# Reading a minibinder interface with a SUKH-1 protein

The target is an SMI1/KNR4 family (SUKH-1) protein from Pedobacter.

Target sequence: MSRSLFAKKDIEELLHLLKRRKARVEHVDEVPVSDVHYLMYISAYEGVEVTPDIELFGYEKALKENRYIEENYPDLSLSLWMIGSSGQGDGWFLDRNSGFILFYDHDQGEYNEKSGFLSFQIGFLEFIQAAFLFQEFESLLEEDHSVEESEKLLKIGLDAINPIIFDLYPYKY

Starting binder: RRRRRLRRRLQRRLRRALGLDFSDIVRRFWRARRRGETDDDVFEDLARRAAAQGDDAAFDEFQALR

Folding the sequences together gives this model.
Amino acid sequence: MSRSLFAKKDIEELLHLLKRRKARVEHVDEVPVSDVHYLMYISAYEGVEVTPDIELFGYEKALKENRYIEENYPDLSLSLWMIGSSGQGDGWFLDRNSGFILFYDHDQGEYNEKSGFLSFQIGFLEFIQAAFLFQEFESLLEEDHSVEESEKLLKIGLDAINPIIFDLYPYKY
Amino acid sequence: RRRRRLRRRLQRRLRRALGLDFSDIVRRFWRARRRGETDDDVFEDLARRAAAQGDDAAFDEFQALR
């Protein structure tokens, strides 16, 4: 039981929620991003579905999905690294240059230009902090709590991480 | 709204049950859209494939959430 719903979790608390890999990744240099928290995650932890809208790929799946992007969309591959997905077919990425989280709504159709990707202007740490707050929100809704009241609590928690997140998050309840 | 959340969870389970990568699913969505079909048409097809492999529970859950 969470003692404080929608409280921002520090890195140590987040690591306790993740499942550690049996062995560290041997070739983390194949991951072409510099975000230190993502590198900690991808090198030492297994993939996880934090919510149905936020799956974070583990190392092997991330390599496989990004190989597809490199082969089929080489110009975008130079700028993007896919880190996860939603159950609806949307994608979560890191911008390789800025380190920001990007989102791609698959209803736009096949990948084309960088301008089709929505920047959240946050890095991986803030993203995963937010993801676990969304997980708490999902749990309240499964327990039939009011959407409106739960959203108020969620917004307060997300604003404590970064006030940009609540309005940019693509999924509305 | 609860049905949409449960449907999203089922969709991911179907991908895992069939051994499909994210890119495999999204290409199916894009192809369906070009034919005037919907994402739900894709997931119905995947649910039927899971049932054919013996995962009747996934198909039954999908039908209940339609």

All structures and outcomes here come from computation, not experiment.

## Helix 1 and the start of helix 2

The first mutant combines R4E and R15L, and the call is that predicted binding rises sharply. Binder R15 pairs with target E55 but sits near the target's positive K61. Leucine trades both for contact with target G87, plausibly relieving repulsion. Position 4 has no stable contact either way, though its contribution cannot be separated. This mutant becomes the incumbent, the design that receives further substitutions until something outperforms it.

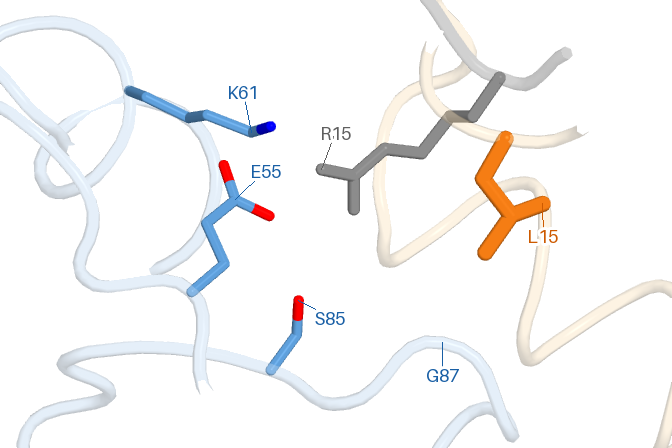
R15L beside target E55, K61 and G87, with the old side chain gray, the new one orange and target residues blue. Each close-up shows one of several predicted models, with close polar atoms joined by dashes; only those that persist from model to model count as bonds in the text.

In complex with the target, R5Y with F22P is predicted to bind less favorably than the incumbent. Binder Y5 keeps arginine's neighbors and adds target E138. Binder F22 lies against target M82, S85, G89 and D90, and its backbone hydrogen-bonds to target E65. Proline, which has no backbone NH, loses that bond and reaches only target S86 and G87.

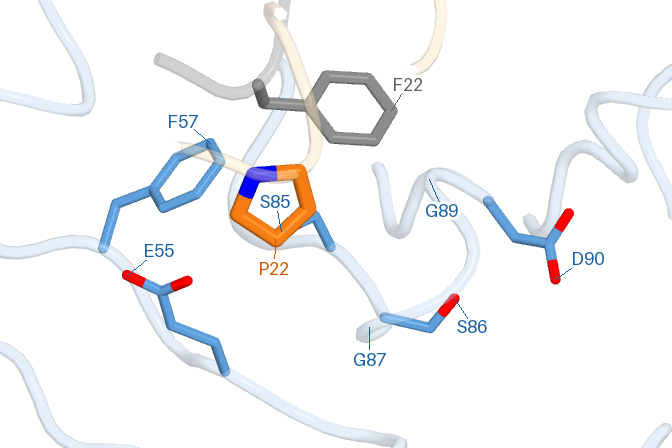
F22P near target S85, S86, G87, G89 and D90.

The predicted outcome of R1M with F22P is a large loss of binding. Methionine preserves position 1's contact with target Y173, but binder P22 meets only target G87, and the pose shifts. The proline, shared with the previous mutant, is the likelier cause.

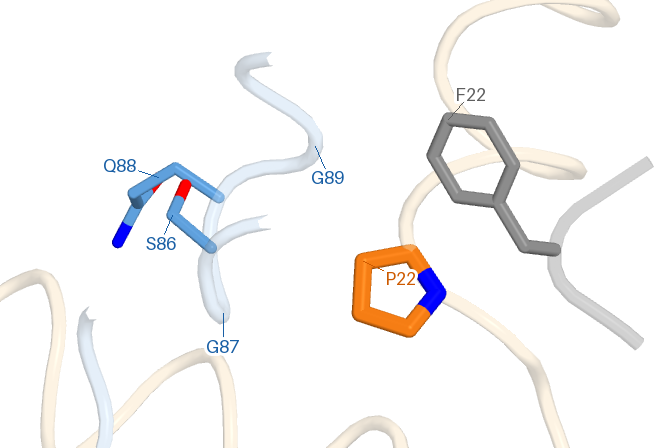
F22P near target S86 to G89, with the old binder laid onto the new pose.

If Q11K and F22P are made, the binder is expected to bind worse. Position 11 only grazes the target in either form. Proline again gives up phenylalanine's contacts, and in the shifted pose binder R12 loses its salt bridge to target E55. Losses alongside different partners implicate F22P, without isolating it.

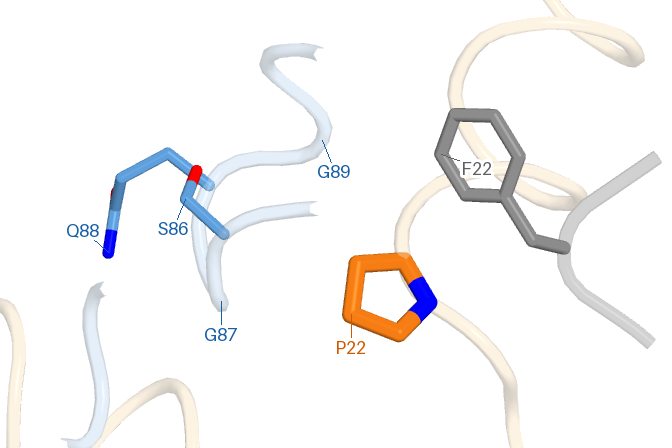
F22P beside target G87, Q88 and G89, with the old binder superposed on the new pose.

The mutant carrying R8M and D21Q shows a loss in computed affinity. Binder R8 forms a salt bridge with target D53 and a hydrogen bond to the backbone of target K172; methionine supplies neither. Binder Q21 exchanges a salt bridge to target K64 for hydrogen bonds with target K64 and E65, so both substitutions sacrifice a charge pair.

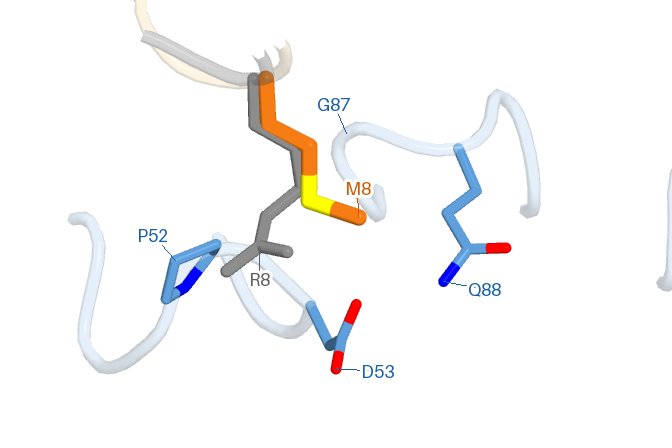
R8M among target P52, D53, G87 and Q88, with the old binder laid onto the new pose.

For L15I with D21L, the call is a steep drop in predicted binding. In the incumbent, L15 touches target G87 and D21 pairs with target K64. Leucine cannot form that salt bridge, but the mutant cannot be placed reliably on the target, so there are no new contacts to explain the result.

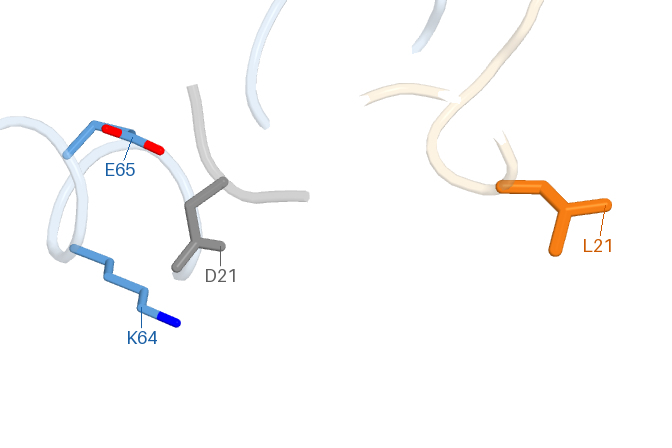
D21L near target K64 and E65, with the mutant laid onto the earlier design's pose.

## Along helices 1 and 2

In simulations, R12Y with V26Q is predicted to bind less favorably than the incumbent. Binder R12 bridges target E49 and E55 while hydrogen-bonding to the target backbone at P52 and S85. Arginine suits this acidic site because it combines positive charge with several hydrogen-bond donors. Tyrosine instead rests against target G87 to G89 as the pose moves. New hydrogen bonds from binder Q26 to target G89 and Y111 apparently fail to compensate.

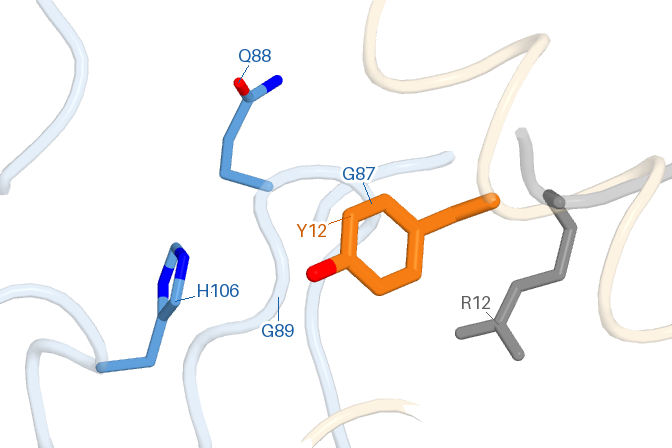
R12Y near target G87, Q88 and G89, with the old binder laid onto the new pose.

The outcome of R16Y with R33S is a large predicted loss. Binder R16 gives up its salt bridge to target E49, and binder R33 its contact with target D107. Neither replacement finds a lasting partner, so either could be responsible.

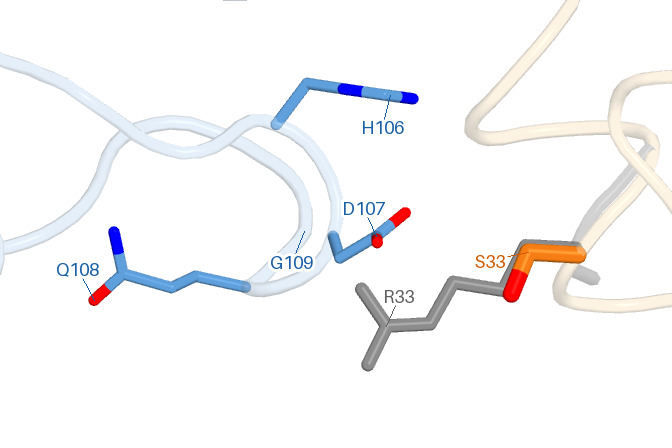
R33S beside target H106, D107, Q108 and G109.

With R27E and W30F, the binder is expected to bind much worse. Binder E27 retains arginine's hydrogen bonding and contact with target Y68. Binder F30 still covers target G109, E110 and Y111, but without tryptophan's ring NH it loses hydrogen bonds to the target backbone at H106 and G109. Those bonds may explain the drop, although the charge reversal could also contribute.

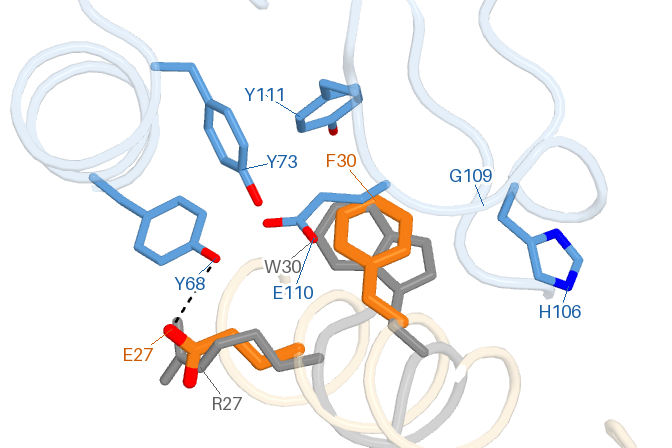
W30F and R27E with target Y68, H106, G109, E110 and Y111.

The mutant with R16S and F29M shows essentially no change in computed affinity, so the incumbent stays. Serine loses the salt bridge to target E49, while methionine keeps position 29's contacts with target G89 and H106 and adds Q88. Either the effects cancel or the bridge matters little, which would point to R33S or the introduced tyrosine in the earlier R16Y mutant.

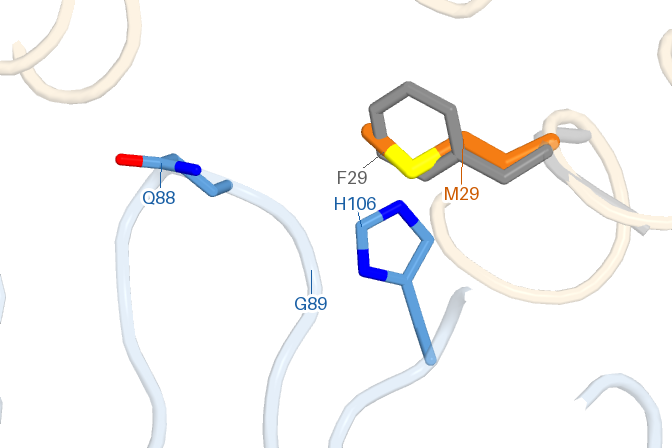
F29M against target Q88, G89 and H106.

The call for R9K with D21S is that predicted binding falls sharply. Binder R9 bridges target E138 and E142, whereas lysine, with its smaller charged group, holds only E142. Binder S21 loses the salt bridge to target K64 and scarcely reaches it. Charge pairing thus thins at separate parts of the interface.

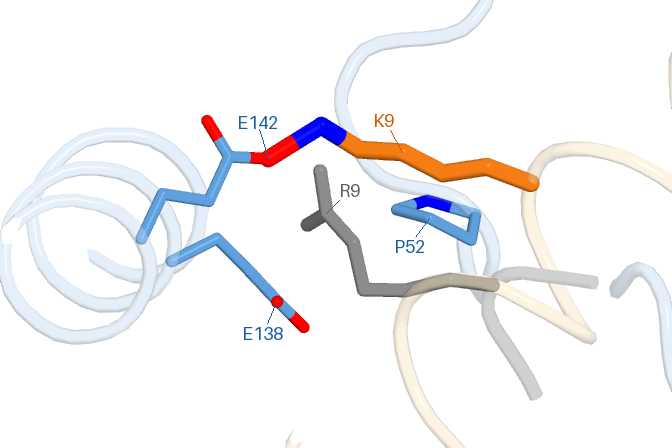
R9K near target P52, E138 and E142.

In complex with the target, R5Y with F29L is predicted to bind more favorably than the incumbent, and both substitutions carry forward. Binder R5 lies against target L141 and Y173; tyrosine keeps Y173, adds target E138 and hydrogen-bonds to target E142. A ring with a polar tip plausibly suits this aromatic and acidic patch. Binder L29 keeps target H106 but leaves G89. Neither substitution earns sole credit, but the earlier loss with R5Y now looks more like proline's doing.

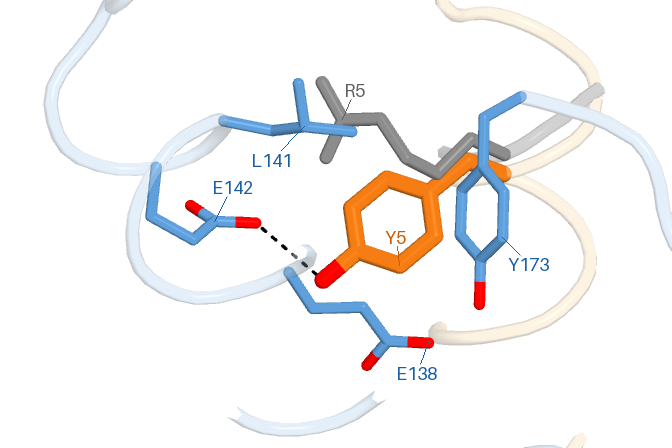
R5Y among target E138, L141, E142 and Y173.

The predicted outcome of R8K with F22L is a large loss of binding. Lysine preserves the salt bridge to target D53 but loses target Y171 and the backbone bond to K172. Leucine reaches only target G89 within the broad patch that phenylalanine covers. Conserving charge and hydrophobic character seems insufficient when shape changes.

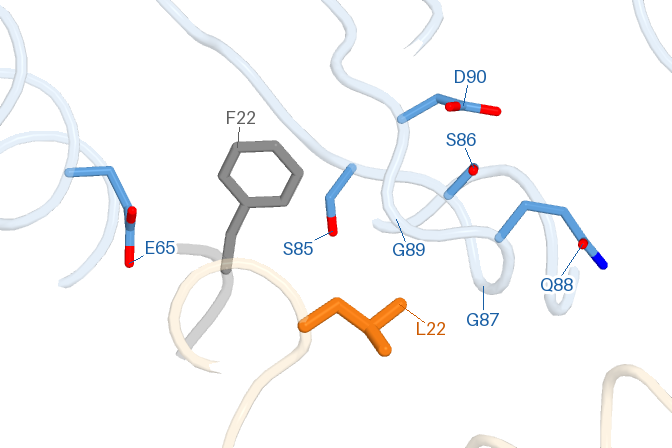
F22L near target E65, S85, G89 and D90.

If Y5I and R9Q are made, binding is expected to be much weaker. Isoleucine touches target E138 and L141 but loses tyrosine's contact with target Y173 and its hydrogen bond to E142. Glutamine reduces position 9's salt bridge with that same glutamate to a hydrogen bond.

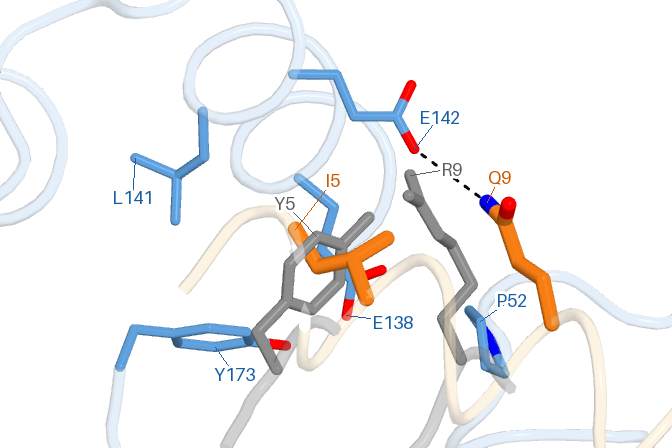
Y5I and R9Q with target P52, E138, E142 and Y173.

## Helix 2 and the binder's loops

The mutant combining D21E and S23P shows a loss in computed affinity. The longer acid switches its salt bridge from target K64 to K61. Binder S23 hydrogen-bonds to target E65 through both backbone and side chain; proline can donate neither bond and merely touches E65. Neighboring binder F22 loses its bond to that glutamate too.

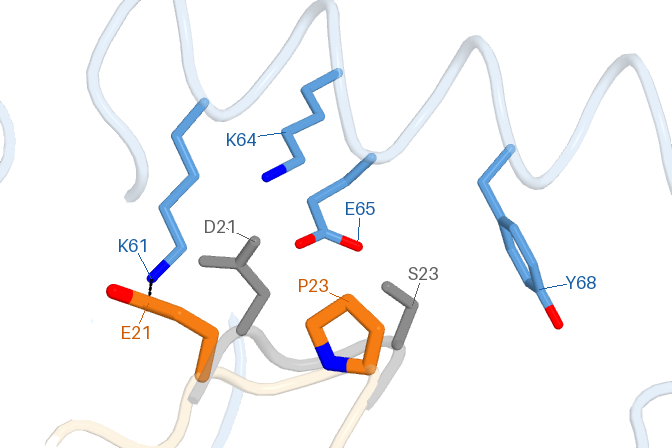
D21E and S23P beside target K61, K64, E65 and Y68.

For S23L with R33Y, the call is that predicted binding goes down. Leucine trades serine's bonds to target E65 for contact with target M82, and the pose shifts. Binder R33 has a salt bridge and a backbone hydrogen bond with target D107, while tyrosine finds no stable partner. Both positions surrender polar links that may help align helix 2.

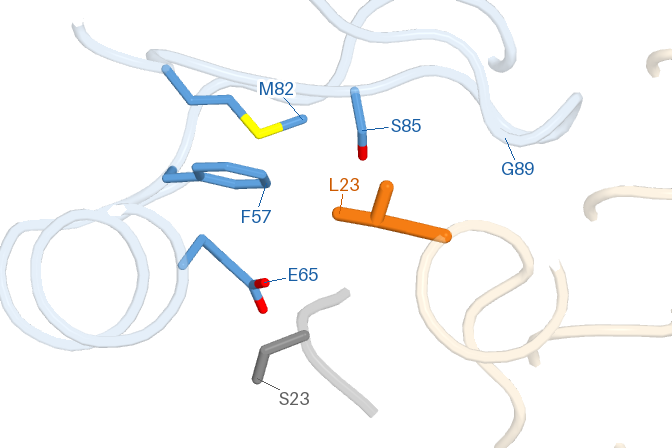
S23L near target F57, E65 and M82, with the old binder laid onto the new pose.

In simulations, F22E with W30Y is predicted to bind less favorably than the incumbent. Glutamate gains hydrogen bonds to target S85, G87 and G89 but loses the backbone bond to target E65, and removing water from its charge may be costly. Tyrosine keeps tryptophan's bond to target G109 but loses target H106 and Y111. New hydrogen bonds do not guarantee a better interface.

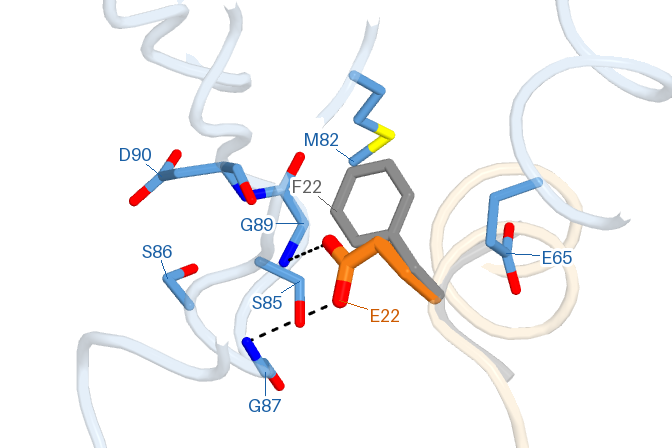
F22E among target M82, S85, G87 and G89.

The outcome of R2S with R27D is a predicted gain in binding, and both are kept. Binder R2 leans on target Y173 and bonds to its backbone; with serine, the link runs backbone to backbone. Binder D27 only brushes target Y68, where arginine rests against it. Elsewhere, binder R9 regains its salt bridge to target E138 and binder R1 meets target L141, but other contacts disappear, so the explanation is only partial.

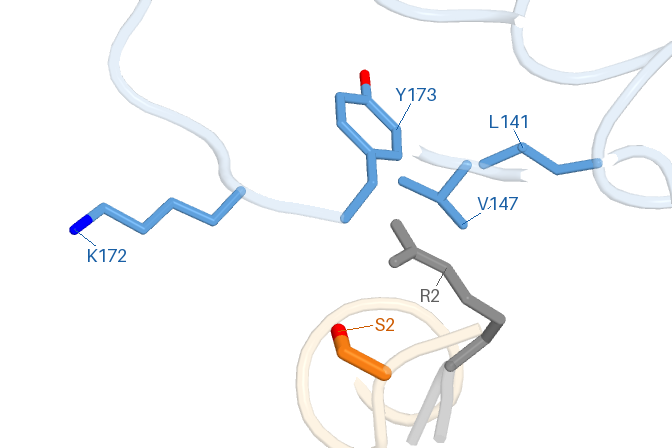
R2S near target L141, V147, K172 and Y173.

## The whole interface

The best design carries R2S, R4E, R5Y, R15L, R27D and F29L. Its interface is confidently modelled, and its predicted binding is far better than that of the starting binder.

Final binder: RSREYLRRRLQRRLLRALGLDFSDIVDRLWRARRRGETDDDVFEDLARRAAAQGDDAAFDEFQALR

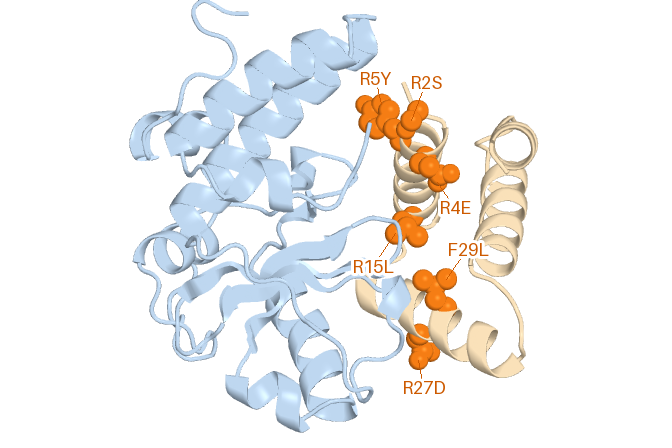
The final complex, with the target pale blue, the binder pale orange and side chains that differ from the start as orange spheres.

Because substitutions come in pairs, preferences at single positions remain inferences. On helix 1, the predictions favor arginine where it meets acids and backbone carbonyls: binder R8 at target D53 and K172, binder R9 at target E138 and E142, and binder R12 at target E49 and E55. They do not favor arginine everywhere. The improved designs place leucine at binder position 15, where arginine approaches target K61, and tyrosine at position 5, beside target Y173.

Around helix 2, the predictions favor binder D21 near target K61 and K64, the broad ring of binder F22 over target M82, S85 and G89, and the small hydrogen-bond donor S23 facing target E65. They also favor keeping binder W30 against target G109 and E110, and probably binder R33, although W30's hydrogen bonds and R33's contacts are absent from the final model. They disfavor proline at binder positions 22 and 23, uncharged replacements at 8, 9, 12 and 21, and seemingly conservative swaps that shrink a well-fitted ring or remove hydrogen-bond donors.